Redesigning a nanobody against a cupin from Burkholderiales

The target is a cupin from Burkholderiales, a member of a protein family built around a small β-barrel, and the binder is a 123-residue nanobody. Both the structures and the verdicts on binding are computed, the verdicts from interface scores on predicted structures; nothing here is measured.

Target sequence: MALKHLAPGEMAHAGPLGDALPTTRTYTLVRTDDLQVFRLVLRAGVDLAEHSVPGAMVFHCIEGEVIFRAPGCNLRMRAGDLTHVGASTPHSVHAVTDMSALVTVLGHAPVSPPAPLKENNT
Starting nanobody: QVQLQESGGGLVQAGGSLRLSCTASGRTDSIWYMGWFRQAPGKDREFVAAILWILGTTDNAGSVKGRFTISRDNAKNTVYLQMNSLKPEDTAVYYCAARDINSRSPSGDFDYWGQGTQVTVSS

The predicted pose of the binder on its target:
Amino acid sequence: MALKHLAPGEMAHAGPLGDALPTTRTYTLVRTDDLQVFRLVLRAGVDLAEHSVPGAMVFHCIEGEVIFRAPGCNLRMRAGDLTHVGASTPHSVHAVTDMSALVTVLGHAPVSPPAPLKENNT
Amino acid sequence: QVQLQESGGGLVQAGGSLRLSCTASGRTDSIWYMGWFRQAPGKDREFVAAILWILGTTDNAGSVKGRFTISRDNAKNTVYLQMNSLKPEDTAVYYCAARDINSRSPSGDFDYWGQGTQVTVSS
């Protein structure tokens, strides 16, 4: 389901999805020139390979358990845990359980995409 | 559950330009990234460019940096590859590929592939 992005002053509930977690997919809440907020939803065992974004990023685990990796850190995060990385910092995410997180990306124009993708481990 | 359809291939003179399109259909709300690969006869398939679908960030292989640009149109579920300053060595079959955000395939792998479109660059 594609939700409409929030306009300034509008509200959305961003707490745990609870019983909806198994059927909810990743979606964007806010997208403006200066800001993007999306809810990341991953199934247990899934990896999001290393990537970066141009602006600073906040990763806020809402439910479940996730491992967040970035240079110099390897964080096991659970509900309520929050971390951030600076602009263009490579990071990856591993879902230990089914999980959701709120991800806030600050700044503007898109920049370097995921690290060069290798063709079939070559 | 995701089908990819490329278009826009063809014959073009060296120095010319061509734009490839790839339209995704099916369960496209789960795409994490899409990209382009190419394969010349007798060579391994190589990465060309990718876009992180939700975030919009892009990456290009060094061999095409500055000449090729990947972009998207979310309303049409379409990714584009703009190819400028084409060289004979860009001649290949170009494949669109996509990765599901919940894919369990090895990191860097793509889950869905198009049929490919031929690009031929003549001298």

The starting nanobody sits across a face of target strands and the loops beside them, using all three CDRs. In CDR1, Trp32 rests against the target's Leu48 and His51, while Arg27 lies along the target's Arg25 despite the like charge. In CDR2, Leu52 meets His51, Ile54 and Leu55 cover Phe38, and Leu55 also reaches Val53. In CDR3, Ile101 nestles against Thr26, Leu40 and Leu42, and the side chains of Asn102 and Arg104 hydrogen-bond to the backbone of Arg43 and Ala44. The surface to be matched is thus part greasy, part positively charged. This design is the first current lead.

The first variant carries Leu55→Lys/Thr58→Ala, both in CDR2. Leu55 lies against the target's Phe38 and Val53; Thr58 only grazes Ser112. The pair is predicted to impair binding, and the model finds no trustworthy placement for either new residue. A likely factor is that lysine brings a charge to a greasy patch, but the two changes are not separated here. The starting design stays in the lead.

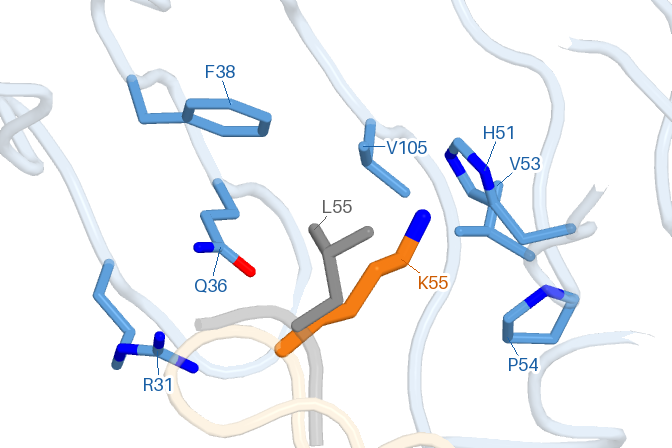
Binder Leu55→Lys laid onto the earlier pose, near target Arg31, Gln36, Phe38, His51, Val53, Pro54 and Val105 (old side chain gray, new one orange, target residues blue). Dashes in these pictures mark polar contacts in a single prediction; the text follows the consensus of the predictions, so the two can differ.

Next comes Asn102→Met/Asp109→Thr in CDR3. Asn102 hydrogen-bonds to the backbone of the target's Arg43 and touches Arg43 and Val46, whereas Asp109 has no steady target contact. This variant ranks lower than the current lead, which is kept. The new contacts cannot be read with confidence. Methionine's side chain cannot replace asparagine's hydrogen bond, which may explain part of the loss; the share due to Asp109 is unknown.

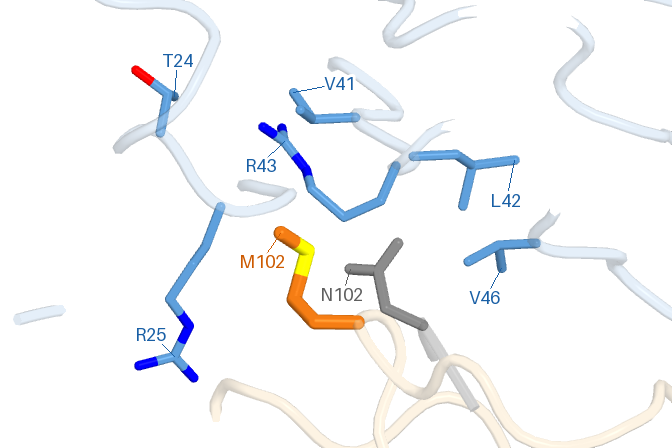
Binder Asn102→Met near target Thr24, Arg25, Val41, Leu42, Arg43 and Val46.

A single change follows: Thr58→Ser, at the CDR2 position that lightly brushes the target's Ser112. Predicted binding is reduced, and the lead does not change. Serine keeps the hydroxyl and loses only a methyl group, so with so little contact to begin with, and an uncertain pose afterwards, the contacts do not explain the result.

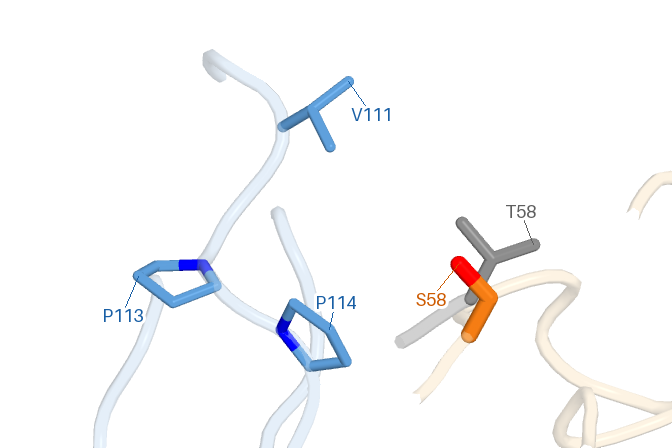
Binder Thr58→Ser near target Val111, Pro113 and Pro114.

Leu55→Lys now appears by itself, again replacing a leucine that covers the target's Phe38 and Val53. It is expected to hurt binding, so the starting design remains the lead. The modelled interface is again unreliable, but this variant shows that the lysine is unfavorable in this background without any help from position 58. Placing a charge where a greasy side chain was seated is the probable cost.

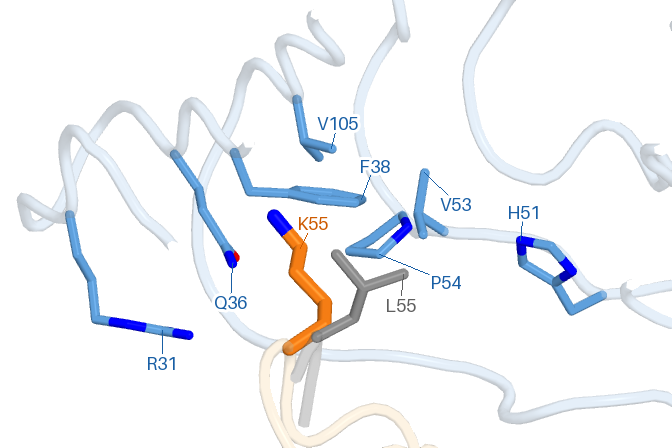
Binder Leu55→Lys, as a single change, laid onto the earlier pose near target Arg31, Gln36, Phe38, His51, Val53, Pro54 and Val105.

The next variant joins CDR1 to CDR3 with Ser30→Leu/Asp109→Tyr. Ser30 makes slight contact with the target's Arg25, and Asp109 again touches nothing steadily. The pair is predicted to diminish binding and is set aside. No dependable contacts emerge. Leucine has no charge or polar group to offer Arg25, which may contribute, although the tyrosine could equally be responsible.

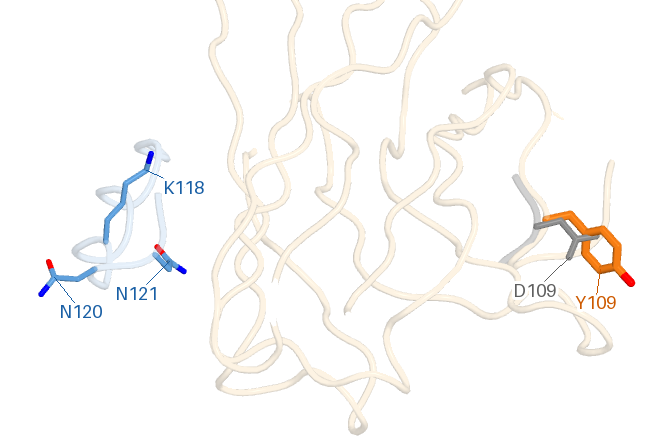
Binder Asp109→Tyr near target Lys118, Asn120 and Asn121.

In CDR1, Tyr33→Trp exchanges one aromatic side chain for a larger one, at a position with no steady target contact. The variant ranks higher than the starting design and becomes the current lead. Trp33 makes no steady contact either, so the gain has no direct explanation at the interface; an indirect effect on the loop is possible.

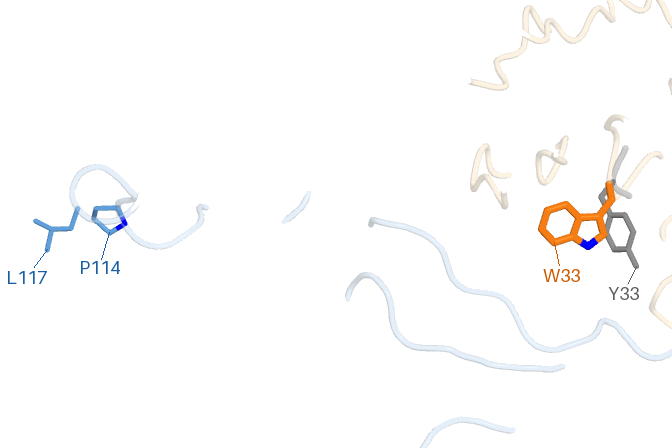
Binder Tyr33→Trp near target Pro114 and Leu117.

With Trp33 in place, Leu55→Lys is tried again, and the leucine still lies on the target's Phe38 and Val53. The change is predicted to impair binding severely, and the Trp33 design stays in the lead. The model gives no firm placement for the lysine. As before, a charge set into a greasy contact is the likely problem, and Trp33 alone does not relieve it.

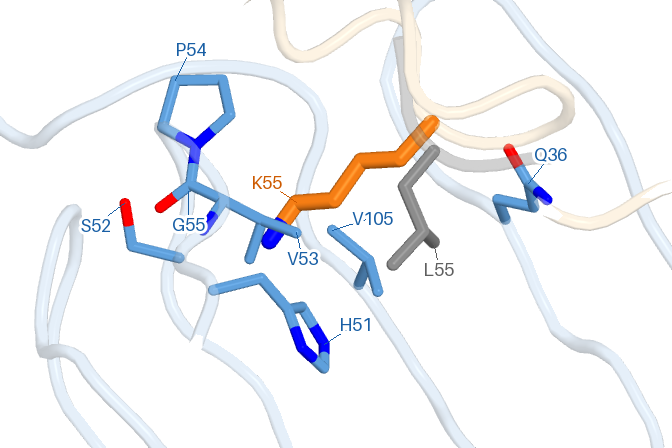
Binder Leu55→Lys in the Trp33 background, laid onto the earlier pose near target Gln36, His51, Ser52, Val53, Pro54, Gly55 and Val105.

Ser30→Asp returns to the CDR1 position facing the target's Arg25, to which Ser30 hydrogen-bonds in this lead. The change is predicted to boost binding and is carried forward. Asp30 forms a salt bridge with Arg25 and lies against it, and the whole pose shifts. Opposite charges attract, so the new pairing probably accounts for at least part of the gain.

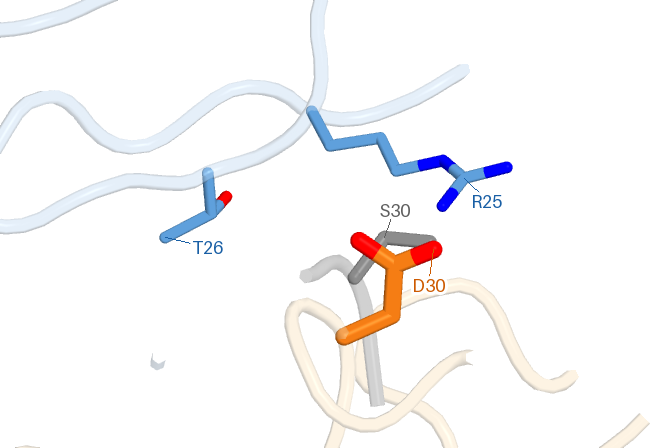
Binder Ser30→Asp near target Arg25 and Thr26.

Two CDR3 changes come together in Asn102→Gln/Ser107→Asn. Asn102 bonds to the backbone of the target's Arg43 and touches Arg43 and Val46; Ser107 skims Ala49. Predicted binding is improved, and the variant takes over as the current lead. Gln102 hydrogen-bonds to the backbone of both Val41 and Arg43 and rests on Leu42 and Arg43, while Asn107 touches Ala49 as lightly as serine did. Elsewhere, the binder's Asp29 now meets Arg25. Glutamine's extra length may allow the added bond, but the pair was never split, so the credit stays shared.

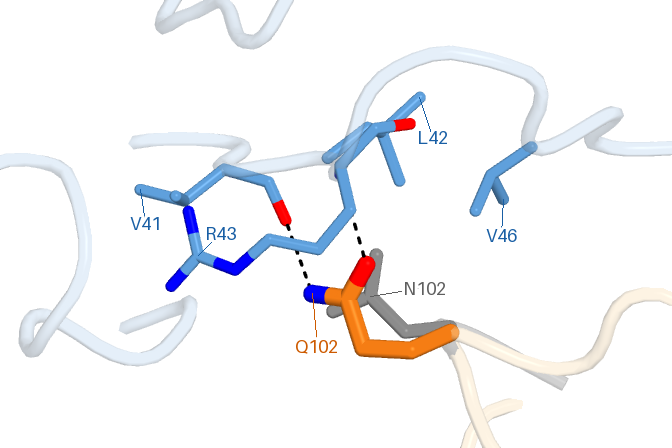
Binder Asn102→Gln near target Val41, Leu42, Arg43 and Val46.

Trp33→Ser/Thr58→Ser follows. In the current lead's pose, Trp33 now lies against the target's His51, while Thr58 has no steady contact. This variant ranks lower, and the lead is retained. Neither serine makes a steady contact. The pose shifts: Trp32 and Leu52 move onto His51 and Ile54 onto Thr26, but Leu55 loses Gln36 and Val105. Serine is too small to replace tryptophan's aromatic surface, a plausible cause that the second change leaves unproven.

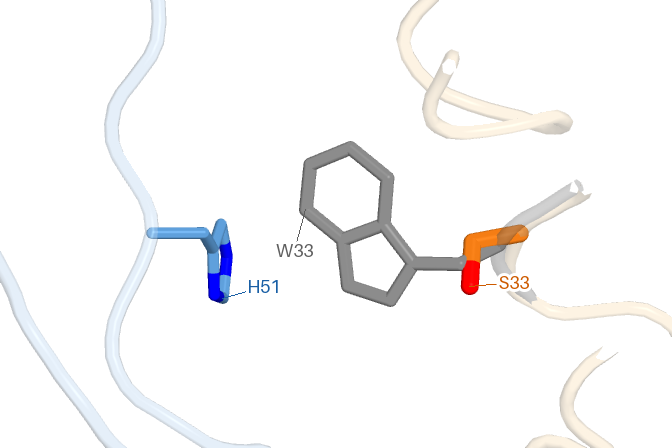
Binder Trp33→Ser near target His51.

The next pair is Asp29→Arg/Ile101→Gln. Asp29 forms a salt bridge with the target's Arg25, and Ile101 sits against Thr26 and Leu42. Predicted binding is sharply reduced, so the lead stands. No reliable interface is modelled. Arginine would turn an attraction to Arg25 into a repulsion, which probably matters, but the loss of greasy Ile101 may matter as well.

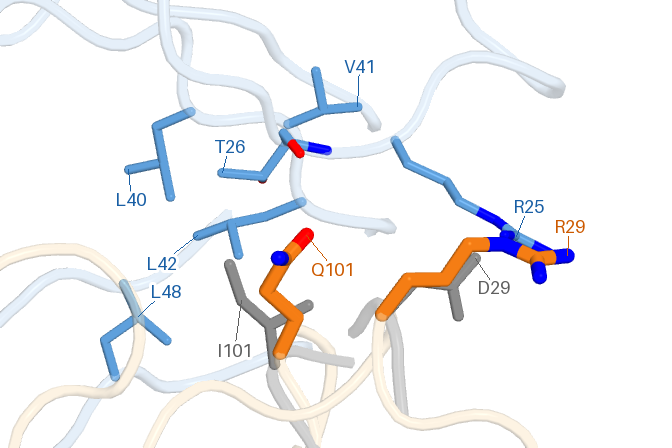
Binder Asp29→Arg and Ile101→Gln laid onto the earlier pose near target Arg25, Thr26, Leu40, Val41, Leu42 and Leu48.

Leu55→Lys/Thr57→Pro changes two CDR2 neighbors. Leu55 now touches the target's Gln36, Phe38, Val53 and Val105 and makes a backbone hydrogen bond to Arg31; Thr57 touches Pro54. The pair is expected to help binding and becomes the current lead. Lys55 hydrogen-bonds to His51 and His91 while still lying along Phe38, His51, Val53 and Val105, and Pro57 covers Leu35 and Val105. The pose shifts too, with Trp32 and Leu52 reaching His51. Lysine's charge now seems to have polar partners, though whether Pro57, the shifted pose or the earlier changes make this possible is not isolated.

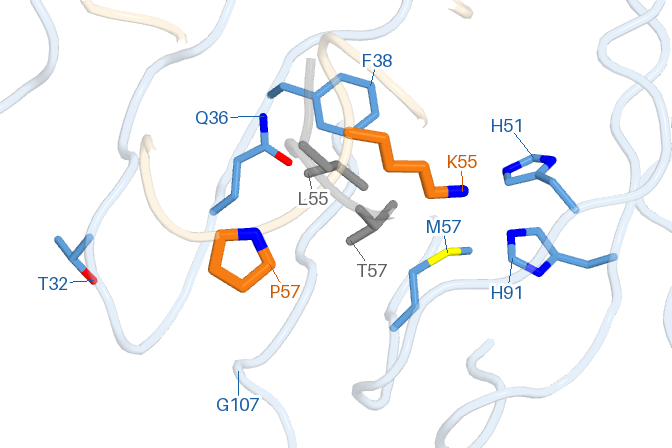
Binder Leu55→Lys and Thr57→Pro near target Thr32, Gln36, Phe38, His51, Met57, His91 and Gly107.

Lys55→Arg keeps the positive charge at that position but enlarges the group that carries it. The lysine it replaces bonds to the target's His51 and His91 and touches four residues. The change is predicted to impair binding, and Lys55 is kept. Arg55 retains the bond to His51 and its contacts with Phe38 and Val53, but loses His91 and Val105; Thr58 also loses its backbone bond to Thr32. Arginine's bulkier head may simply suit this spot less well.

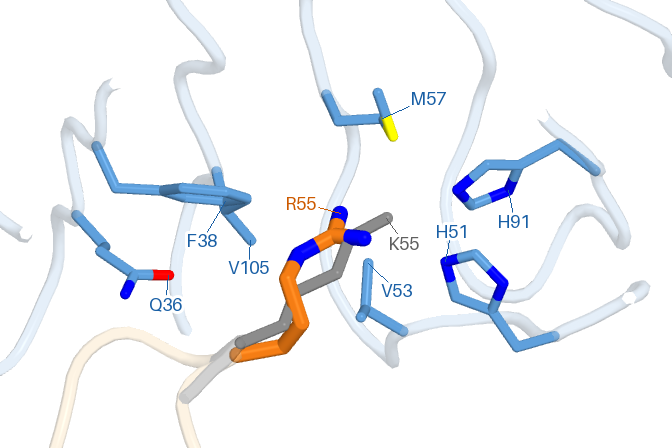
Binder Lys55→Arg near target Gln36, Phe38, His51, Val53, Met57, His91 and Val105.

Trp33→Ser/Asp109→Ala combines the tryptophan beside the target's His51 with the CDR3 aspartate that has no steady contact. The variant ranks far lower, and the lead is unchanged. The model offers no dependable pose. Losing aromatic surface at His51 could contribute, but this pair cannot say which change does the damage.

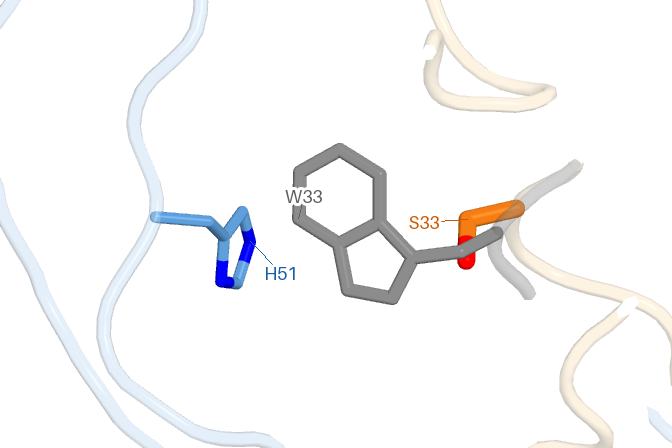
Binder Trp33→Ser laid onto the earlier pose near target His51.

Arg27→Asn/Thr58→Asn spans CDR1 and CDR2. Arg27 lies along the target's Arg25, like charge against like; Thr58 now touches Asp33 and makes backbone hydrogen bonds to Arg31 and Thr32. The pair is expected to hurt binding badly and is not adopted. No trustworthy contacts remain to compare. Removing the like charge near Arg25 evidently does not rescue the pair, and the contacts do not show which change costs more.

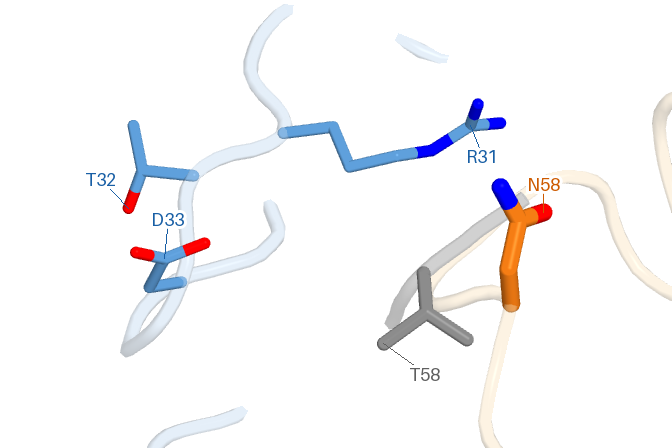
Binder Thr58→Asn near target Arg31, Thr32 and Asp33.

Asp109→Ala is now tested alone, still at a residue without steady target contact. Predicted binding is greatly reduced, so Asp109 stays. Ala109 touches nothing steadily either, but the pose shifts: Pro57 loses Leu35, Thr58 loses its backbone bond to Thr32, and Gln102 loses Leu42. The aspartate's charge or polarity may help to hold CDR3 in shape, an indirect role that the contacts suggest but do not prove.

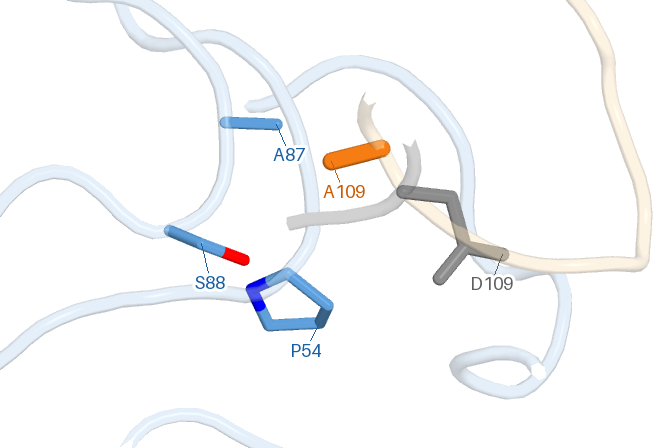
Binder Asp109→Ala, with the old binder laid onto the new pose, near target Pro54, Ala87 and Ser88.

Trp53→Gln replaces a CDR2 tryptophan whose listed contact is a backbone hydrogen bond to the target's Arg31. The change is predicted to diminish binding strongly, and the lead keeps Trp53. The resulting pose is unreliable. Glutamine also has a backbone, so the lost bond alone is a poor explanation; the large aromatic side chain may support the loop instead.

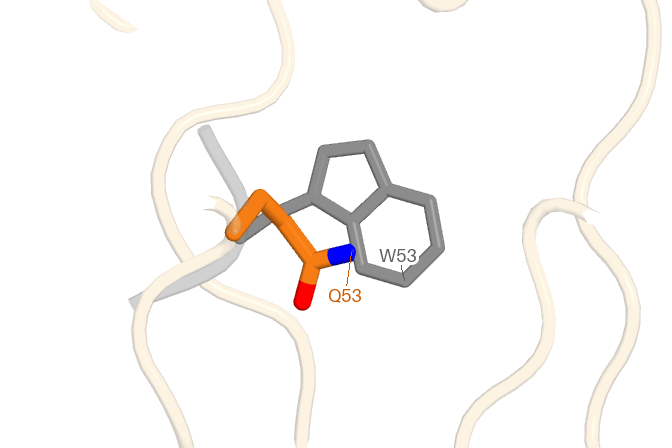
Binder Trp53→Gln laid onto the earlier pose, with no target residue close enough to be drawn.

The best design overall is therefore the one that gained Lys55 and Pro57 on top of Asp30, Trp33, Gln102 and Asn107. It is predicted to bind far better than the starting nanobody, and its modelled interface is confident.

Final nanobody: QVQLQESGGGLVQAGGSLRLSCTASGRTDDIWWMGWFRQAPGKDREFVAAILWIKGPTDNAGSVKGRFTISRDNAKNTVYLQMNSLKPEDTAVYYCAARDIQSRSPNGDFDYWGQGTQVTVSS

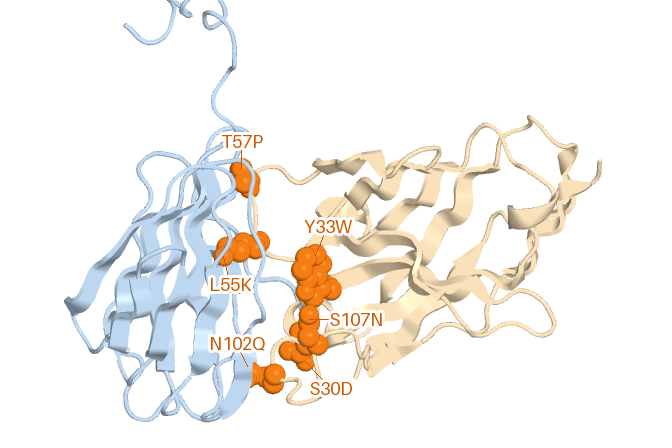
The whole final complex, with the target pale blue, the binder pale orange and the side chains that differ from the start shown as orange spheres.

What this target wants, as far as the predictions go, is a binder that matches charge at one edge and greasy surface at the center. Near the target's Arg25, they favor an acid at position 30; leucine there did worse, though only in a pair. Position 33 favors tryptophan over tyrosine, and both pairs with serine there lost ground. Position 102 favors a polar side chain that can bond to the target's backbone around Val41 and Arg43, with glutamine improving on asparagine alongside Asn107.

Position 55 depends on its surroundings. Leucine suits the greasy patch in the early designs, where lysine fails; lysine succeeds only in the later background together with Pro57, where it reaches His51 and His91, and arginine is a poorer substitute. The predictions also favor keeping Thr58, since even serine alone costs binding, and keeping Trp53 and Asp109, whose value the direct contacts do not reveal. Ile101 and Asp29 look worth keeping too, though they were tested only together. Above all, avoid placing a charge on the greasy patch without polar partners, and do not assume that a residue without target contacts is free to change.